The target is a Dabb family protein: MYQRIVCFKFKAGTSPEVVQAHMADFRQLQDAMPYIVSYSGGLAISGDQGAPPGYDSLHYLTFSTLDDIDRYFAHDAHQRFITAHKDIWADVLVLNAEIDTV

The starting antibody Fv, with its heavy chain (HC) and light chain (LC) each numbered sequentially: VH: QVQLVQSGAELKKPGSSVKVSCKASGYNFTHSTMNWVKQAPGQGLEWIGRILVGDGVTHYNQDFKDKATLTVDKSTNTAYMELSSLRSEDTAVYYCARMRLDSLHDWGQGTLVTVSS VL: DIQMTQSPSTLSASVGDRVTITCKASENIFYFLSWYQQKPGKAPKLLIYGARYRATGVPSRFSGSGSGTDFTLTISSLQPDDFATYYCGQIGVRPGTFGQGTKVEVK

Modelled complex:
């Protein structure tokens, strides 16, 4: 079981409507890819002690295998998402990790 | 271990076609993406396109969409690239390469295609 | 299309030198950059992915840095095995594109 975190920082001046469309489009990726086991996401809130967050949005996905992450990345729906939205991104953070089971 | 073994060198005449094979082993071929790269003599690398093996979806560099056709045979774990209407500028080494996320992790040994009159 | 521009095109160096190669993308590609090594008559070999992570088996003298549009490959102490041509590339945004290459040769 594997997890993927994607965080976005948007360019200054990006409207709330554009941010909401970005959130909705990312959420809809799971409709095209049944091998996404689970999805959750949201807009960033303040950091510890009220510090500004380093990113504006967070997306959390889980997958059964590493190959499923590769299939996700190459999938046309994900590629169209990148093409549609990359111009509003100031920064992107991606972290993939195995989920430790206890 | 991952291996990509390509077909041997080809000597072709202008106007003909060639089909280069790339046999994969050591990983789940059906869940993978195969890319193809051209390197003309003394030149750099040029991305031709890729095929998502599981669903057969292809992505082509616009410069190659009328030149190259990418296919797969899942039963033999083999990817193919066919080059049509060969011209002298198609003379190059052609590589297959397995994609992991956003990079080409594993490469075939290359296939030299020579087009001469 | 995202243009990838490498500098320098050719670099003369001696064993033990610190070598730095730069790659500039025409658009922001964040961390989605790879570095490849190619020796004459051989296939390219992945060195660095995600701008900064070494591929399996790549010696620690190779490091990558940068994000956005400006990226650097550094060889901290050049070894005889490191005389080769180096390419940066991105395949995350279609079409995939590569830099023109940097040949590292014996001084």
């Amino acid at each position: 079981m594997y997890q993927r975190i994607v965080c976005f920082k948007f360019k200054a001046g990006t409207s709330p409507e554009v941010v909401q469309a970005h959130m909705a489009d990312f959420r809809q990726l799971q409709d095209a890819m049944p091998y996404i086991v689970s999805y959750s996401g949201g807009l960033a809130i303040s950091g510890d002690q009220g510090a500004p967050p380093g990113y504006d949005s967070l997306h959390y996905l889980t997958f059964s295998t590493l190959d499923d992450i590769d299939r996700y990345f190459a999938h046309d729906a994900h590629q169209r998402f990148i093409t549609a939205h990359k111009d509003i991104w100031a920064d992107v953070l991606v972290l993939n990790a195995e989920i430790d089971t206890v | 271990q991952v291996q990509l073994v390509q077909s041997g060198a080809e000597l072709k005449k202008p106007g003909s076609s060639v089909k280069v094979s790339c046999k994969a082993s050591g990983y789940n071929f059906t869940h993978s993406t195969m890319n193809w790269v051209k390197q003309a003599p003394g030149q750099g690398l040029e991305w031709i396109g890729r095929i998502l093996v599981g669903d057969g979806v292809t992505h082509y560099n616009q410069d190659f969409k009328d030149k190259a056709t990418l296919t797969v045979d899942k039963s033999t774990n083999t990817a193919y690239m066919e080059l049509s209407s060969l011209r002298s500028e198609d003379t190059a080494v052609y590589y297959c390469a397995r994609m992991r996320l956003d990079s080409l992790h594993d490469w075939g040994q290359g296939t030299l295609v020579t087009v001469s009159s | 299309d995202i243009q990838m521009t490498q500098s320098p095109s050719t670099l003369s160096a001696s064993v033990g030198d610190r070598v730095t190669i730069t790659c500039k993308a025409s658009e922001n590609i964040f961390y989605f950059l790879s570095w490849y090594q190619q020796k004459p008559g051989k296939a390219p070999k992945l060195l660095i992915y995600g701008a900064r992570y070494r591929a399996t088996g790549v010696p620690s003298r190779f490091s990558g840095s940068g994000s956005g549009t400006d990226f650097t490959l550094t060889i901290s102490s050049l070894q005889p095995d490191d005389f080769a041509t180096y390419y940066c590339g991105q395949i995350g945004v279609r079409p995939g594109t590569f830099g023109q290459g940097t040949k590292v040769e014996v001084k």

All structures and effects described here come from computation, not from experiment.

## Step 1: HC 101 and LC 31

HC Leu101Tyr is paired with LC Tyr31Gly. In CDR-H3, the leucine rests against target Ile69 and hydrogen-bonds through its backbone to target Asp70; the CDR-L1 tyrosine grazes target Asp91 and Val92. The pair scores far below the starting design, which remains the baseline. No reliable bound arrangement emerges, so contacts cannot tell us which swap is responsible.

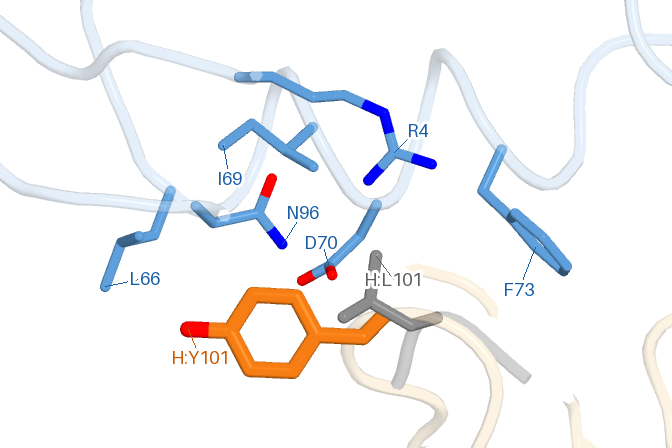
HC Leu101Tyr, with the old side chain in gray, the new one in orange and target residues, including Ile69 and Asp70, in blue. Each close-up shows one of several predicted models, with close polar atoms joined by dashes; the discussion ignores those that don't recur across predictions.

## Step 2: LC 92

LC Gly92Phe adds a ring in CDR-L3, where glycine only brushes target Phe73, Gln79 and Ile82. The modelled interaction gets stronger, and this becomes the baseline. The phenylalanine settles against target Ile82, while HC Arg100 gains contact with target Leu66. The ring probably covers hydrophobic helix surface that glycine leaves exposed.

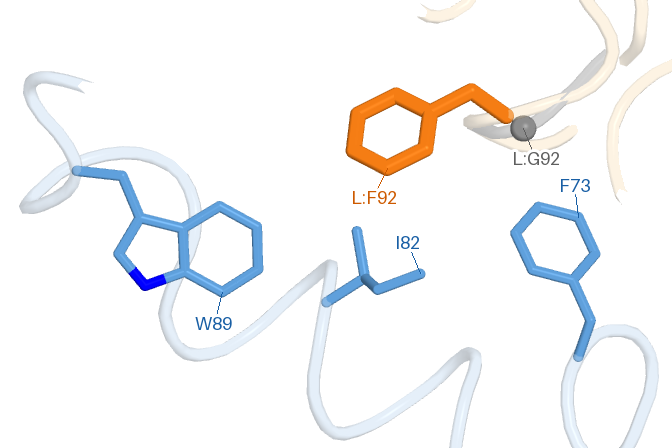
LC Gly92Phe with target Phe73, Ile82 and Trp89.

## Step 3: HC 101 and 102

HC Leu101Tyr now comes with HC Asp102Leu. The original leucine contacts target Ile69 and Asp70, and the aspartate lies against target Phe73. This design ranks worse than the baseline. The backbone bond to Asp70 survives and HC Leu102 still meets Phe73, but the tyrosine misses Ile69 and HC Met99 leaves Phe73. Poorer hydrophobic packing may be the cause, through either swap.

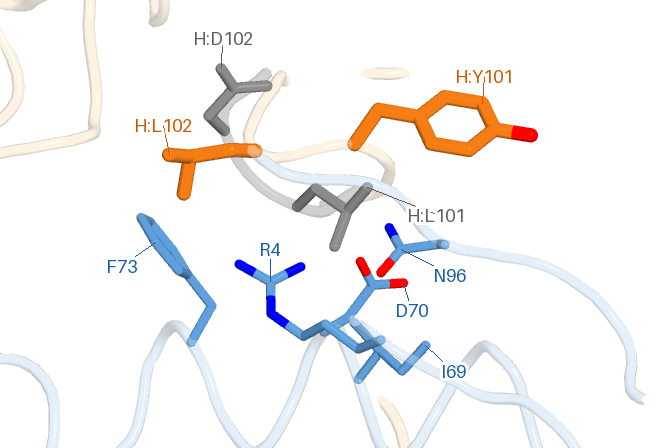
HC Leu101Tyr and Asp102Leu near target Ile69, Asp70 and Phe73.

## Step 4: HC 102

HC Asp102Val alone removes the charge lying against target Phe73. The design scores level with the baseline and is not kept. Valine touches the same ring, with some rearrangement of neighbouring contacts, so this position does not seem to need an acid.

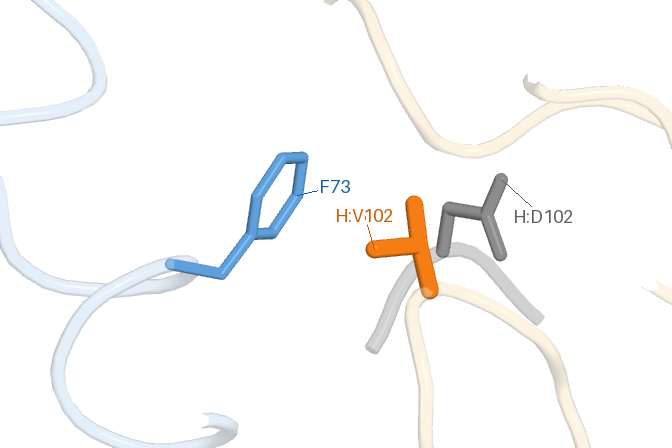
HC Asp102Val beside target Phe73.

## Step 5: HC 31

HC His31Lys replaces a CDR-H1 residue that leans on target Arg71. Predicted binding is essentially unchanged, and histidine stays. Lysine keeps that contact, reaches target Asp67 and forms a salt bridge with target Asp68. The cost of desolvating and ordering a flexible charge may cancel the gain.

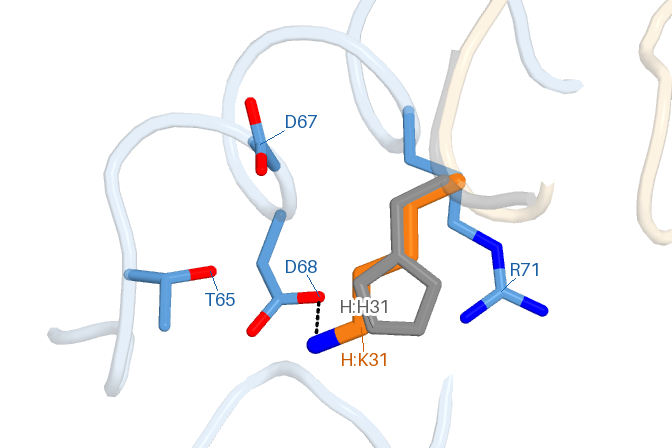
HC His31Lys with target Asp67, Asp68 and Arg71.

## Step 6: LC 94

LC Arg94Thr removes a CDR-L3 arginine that forms a salt bridge with target Asp76. The variant ranks about the same, so the baseline stands. Threonine hydrogen-bonds to target Gln79 instead, which may compensate for the lost bridge.

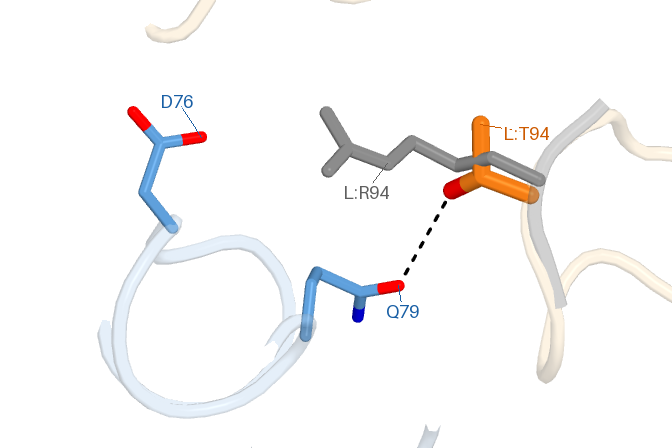
LC Arg94Thr near target Asp76 and Gln79.

## Step 7: HC 100

HC Arg100Asn shortens a CDR-H3 residue that touches target Leu66 and pairs with target Asp67 and Asp70. The modelled interaction hardly changes, and arginine is retained. Asparagine only skims Leu66 and Asp70, but HC His31 and Ser32 pick up target Asp68 and Asp67, respectively. These CDR-H1 contacts possibly offset the missing salt bridges.

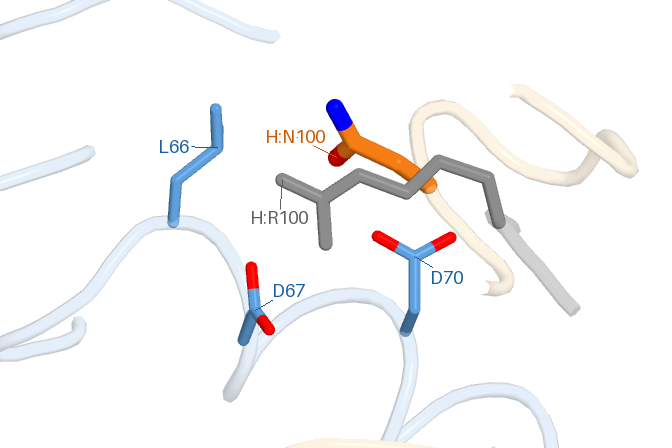
HC Arg100Asn with target Leu66, Asp67 and Asp70.

## Step 8: LC 30 and 94

LC Phe30Val accompanies LC Arg94Phe. The CDR-L1 phenylalanine lies across target Trp89, Asp91 and Val92, while the arginine pairs with target Asp76. By the score, the result is inferior to the baseline. Valine retains only Val92, and LC Phe94 trades the salt bridge for a backbone hydrogen bond to target Gln79. Reduced coverage by the smaller valine is a plausible cause, although neither swap is isolated.

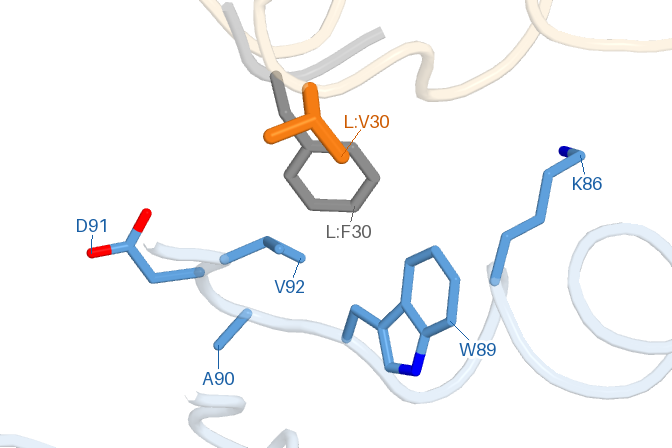
LC Phe30Val near target Trp89, Asp91 and Val92.

## Step 9: HC 55 and LC 94

Here HC Asp55Thr joins LC Arg94Phe. The CDR-H2 aspartate makes glancing contact with target His75, and the arginine bridges to target Asp76. The design is predicted to bind more weakly than the baseline. Neither new residue holds a stable contact. Losing the bridge without a polar substitute, such as threonine supplied in step 6, may matter, but the HC swap could contribute too.

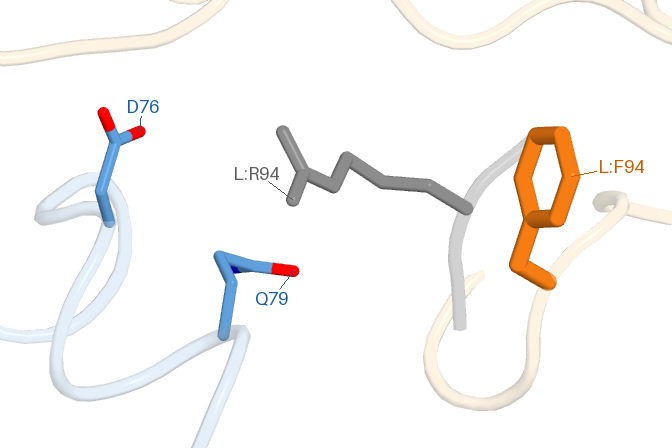
LC Arg94Phe with target Asp76 and Gln79.

## Step 10: LC 30 and 32

LC Phe30His and LC Phe32Tyr make two CDR-L1 rings more polar. The first phenylalanine covers target Trp89, Asp91 and Val92; the second lightly touches target Val92 and Val94. The modelled interaction gets much weaker. Histidine loses Asp91, and tyrosine remains marginal. This largely nonpolar patch may disfavor polar rings, though the modest contact changes do not fully explain so large a drop.

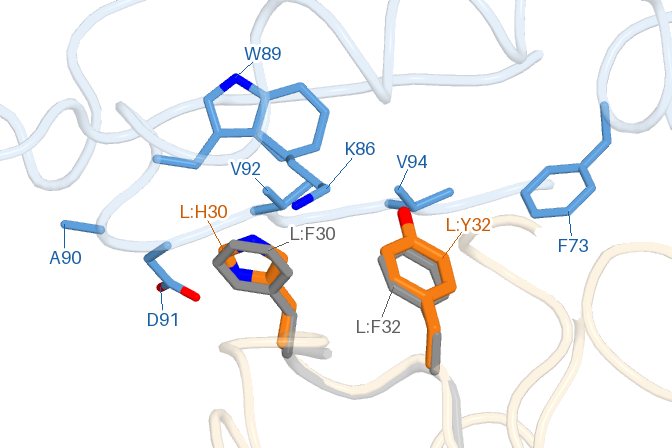
LC Phe30His and Phe32Tyr near target Trp89, Asp91, Val92 and Val94.

## Step 11: HC 52

HC Leu52Phe enlarges a CDR-H2 residue seated on target Ala74. It scores below the baseline. The ring adds contacts with target Arg71 and His75, but HC Thr33 loses Ala74 and HC Arg100 loses target Leu66. The extra bulk may unsettle its neighbours: touching more of the target need not mean fitting it better.

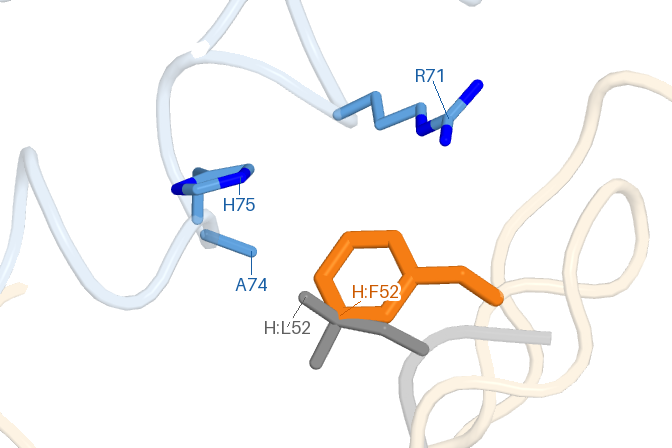
HC Leu52Phe with target Arg71, Ala74 and His75.

## Step 12: HC 28

HC Asn28Phe changes a CDR-H1 residue that just reaches target Asp67. The variant ranks worse than the baseline. Phenylalanine is equally peripheral, and HC Arg100 slips off target Leu66. The contacts offer no clear explanation.

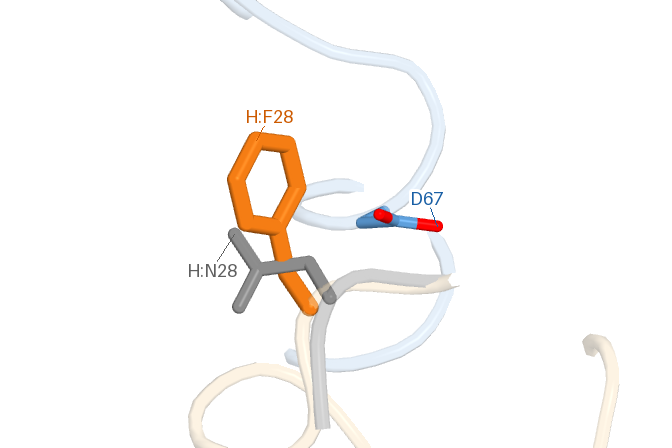
HC Asn28Phe beside target Asp67.

## Step 13: HC 50 and 101

HC Arg50Tyr is combined with HC Leu101Arg. The CDR-H2 arginine hydrogen-bonds to target Gln79, and the leucine contacts target Ile69 and Asp70. The pair is predicted to bind more tightly, and both swaps enter the baseline.

HC Tyr50 rests on target Ala74 and bonds to its backbone, while HC Arg101 preserves the leucine's contacts. LC Phe92 and Arg94 gain backbone hydrogen bonds to Gln79, although HC His59 loses its bond to target Asp76. The benefit could come from reorganization around Gln79, from positive charge near Asp70, or from both.

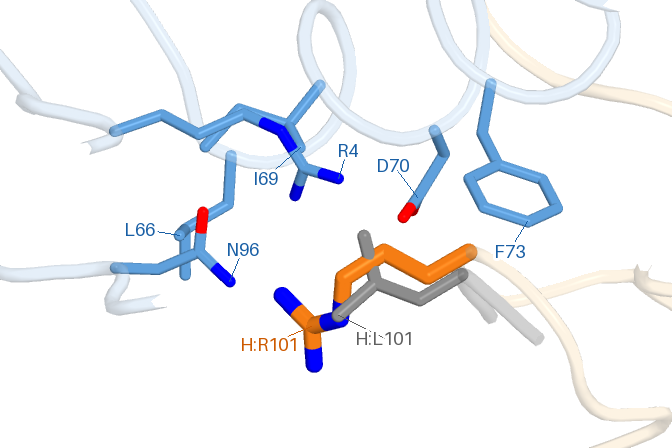
HC Leu101Arg near target Ile69, Asp70 and Phe73.

## Step 14: HC 50

HC Tyr50Val removes the ring and hydroxyl that engage target Ala74. The design scores on a par with the new baseline, which keeps tyrosine. Valine makes no lasting contact, but LC Arg94 now bonds to the Ala74 backbone. The tyrosine's contacts therefore appear replaceable.

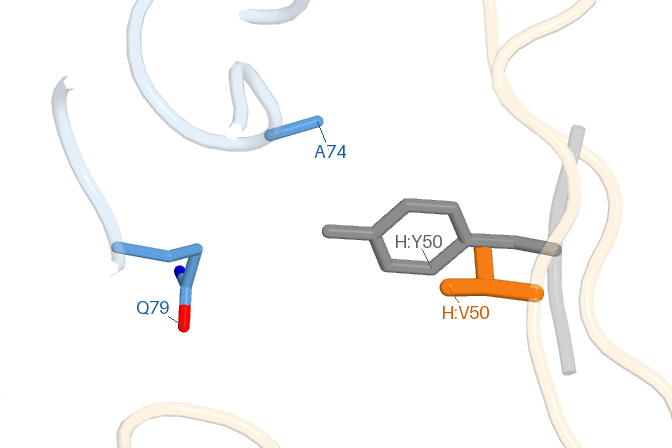
HC Tyr50Val with target Ala74 and Gln79.

## Step 15: HC 100 and 101

HC Arg100Asn and HC Arg101His replace adjacent arginines. The first forms a salt bridge with target Asp70; the second lies on target Ile69 and bonds to Asp70 through its backbone. The modelled interaction gets weaker. The backbone bond persists, but the bridge and the Ile69 contact disappear, and HC Asp102 sits close to the like-charged Asp70. Since Arg100Asn alone was neutral on an earlier baseline, suspicion falls on histidine or the combination.

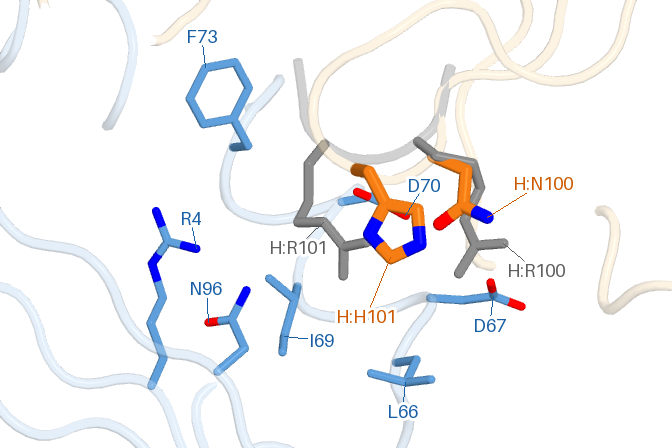
HC Arg100Asn and Arg101His near target Asp67, Ile69 and Asp70.

## Step 16: HC 28 and 50

HC Asn28Gly comes with HC Tyr50Trp. The asparagine grazes target Asp67, and the tyrosine engages target Ala74. Together they rank worse than the baseline. Glycine stays peripheral, while tryptophan touches Ala74 and target Gln79 without the tyrosine's hydrogen bond. LC Phe92 and Arg94 lose their backbone bonds to Gln79, perhaps crowded by the larger ring, though a glycine effect cannot be excluded.

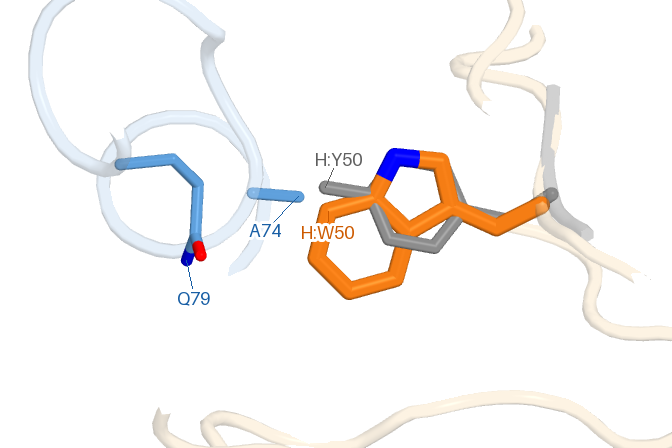
HC Tyr50Trp beside target Ala74 and Gln79.

## Step 17: LC 94

LC Arg94Lys replaces an arginine that bridges to target Asp76 and meets target Gln79 through packing and a backbone bond. Lysine is inferior by the score. It keeps the bridge and packing, yet both it and LC Phe92 lack the backbone bonds to Gln79. Given that neutral threonine was tolerated earlier, hydrogen-bond geometry probably matters more here than charge.

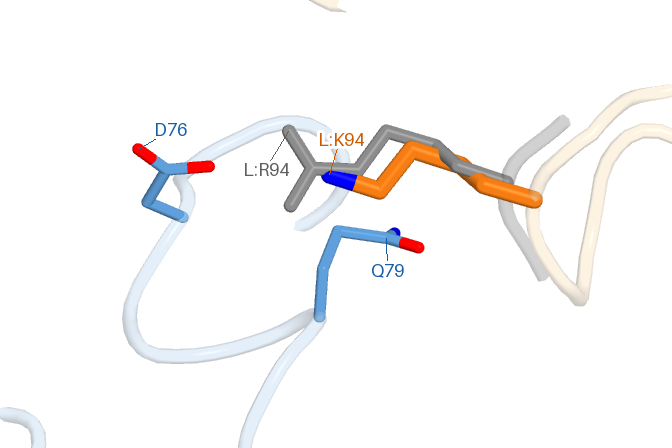
LC Arg94Lys with target Asp76 and Gln79.

## Step 18: HC 54

HC Gly54Asp adds an acid in CDR-H2, where glycine has no persistent target contact. The design scores above the baseline and replaces it. Aspartate forms a salt bridge with target Arg71, likely helping because it adds a complementary charge without sacrificing an existing contact.

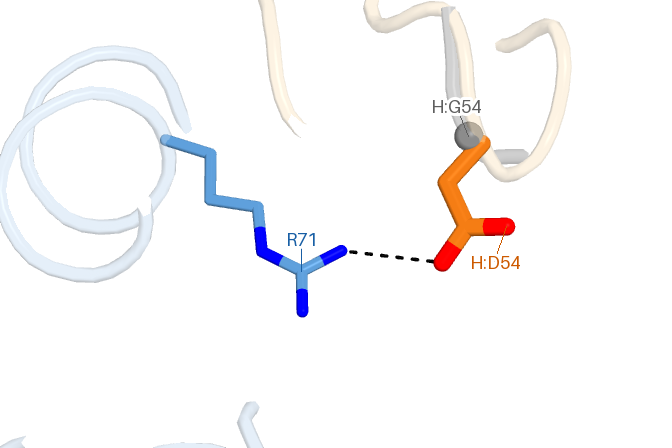
HC Gly54Asp beside target Arg71.

## What the target wants

The best design carries LC Gly92Phe and HC Arg50Tyr, Gly54Asp and Leu101Arg. It ranks far better than the start, and its interface is confidently predicted.

Its sequence: VH: QVQLVQSGAELKKPGSSVKVSCKASGYNFTHSTMNWVKQAPGQGLEWIGYILVDDGVTHYNQDFKDKATLTVDKSTNTAYMELSSLRSEDTAVYYCARMRRDSLHDWGQGTLVTVSS VL: DIQMTQSPSTLSASVGDRVTITCKASENIFYFLSWYQQKPGKAPKLLIYGARYRATGVPSRFSGSGSGTDFTLTISSLQPDDFATYYCGQIFVRPGTFGQGTKVEVK

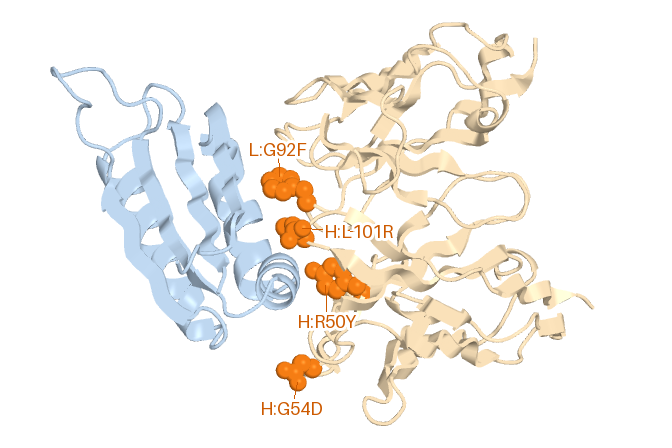
The final complex, with the target pale blue, the binder pale orange and side chains that differ from the start as orange spheres.

The predictions favor hydrophobic coverage from the light chain: phenylalanine at LC 92 against target Ile82 and, judging from paired swaps, at LC 30 over target Trp89 and Val92. Along the target helix bearing Asp70 and Arg71, they favor complementary charge. HC 54 suits an acid, and HC 101 a side chain that keeps contact with target Ile69; arginine does so and, in the final model, also bridges to Asp70.

Around target Ala74 and Gln79, the preferred arrangement has leucine at HC 52, tyrosine or valine at HC 50, and arginine at LC 94, preserving the CDR-L3 backbone bonds. HC 31, 100 and 102 each tolerate the single swap tried.

The predictions argue against phenylalanine at HC 28 or 52 and lysine at LC 94. Less certainly, since these were tried only in pairs, they disfavor tyrosine or histidine at HC 101, tryptophan at HC 50, phenylalanine at LC 94, and smaller or more polar replacements for the CDR-L1 rings.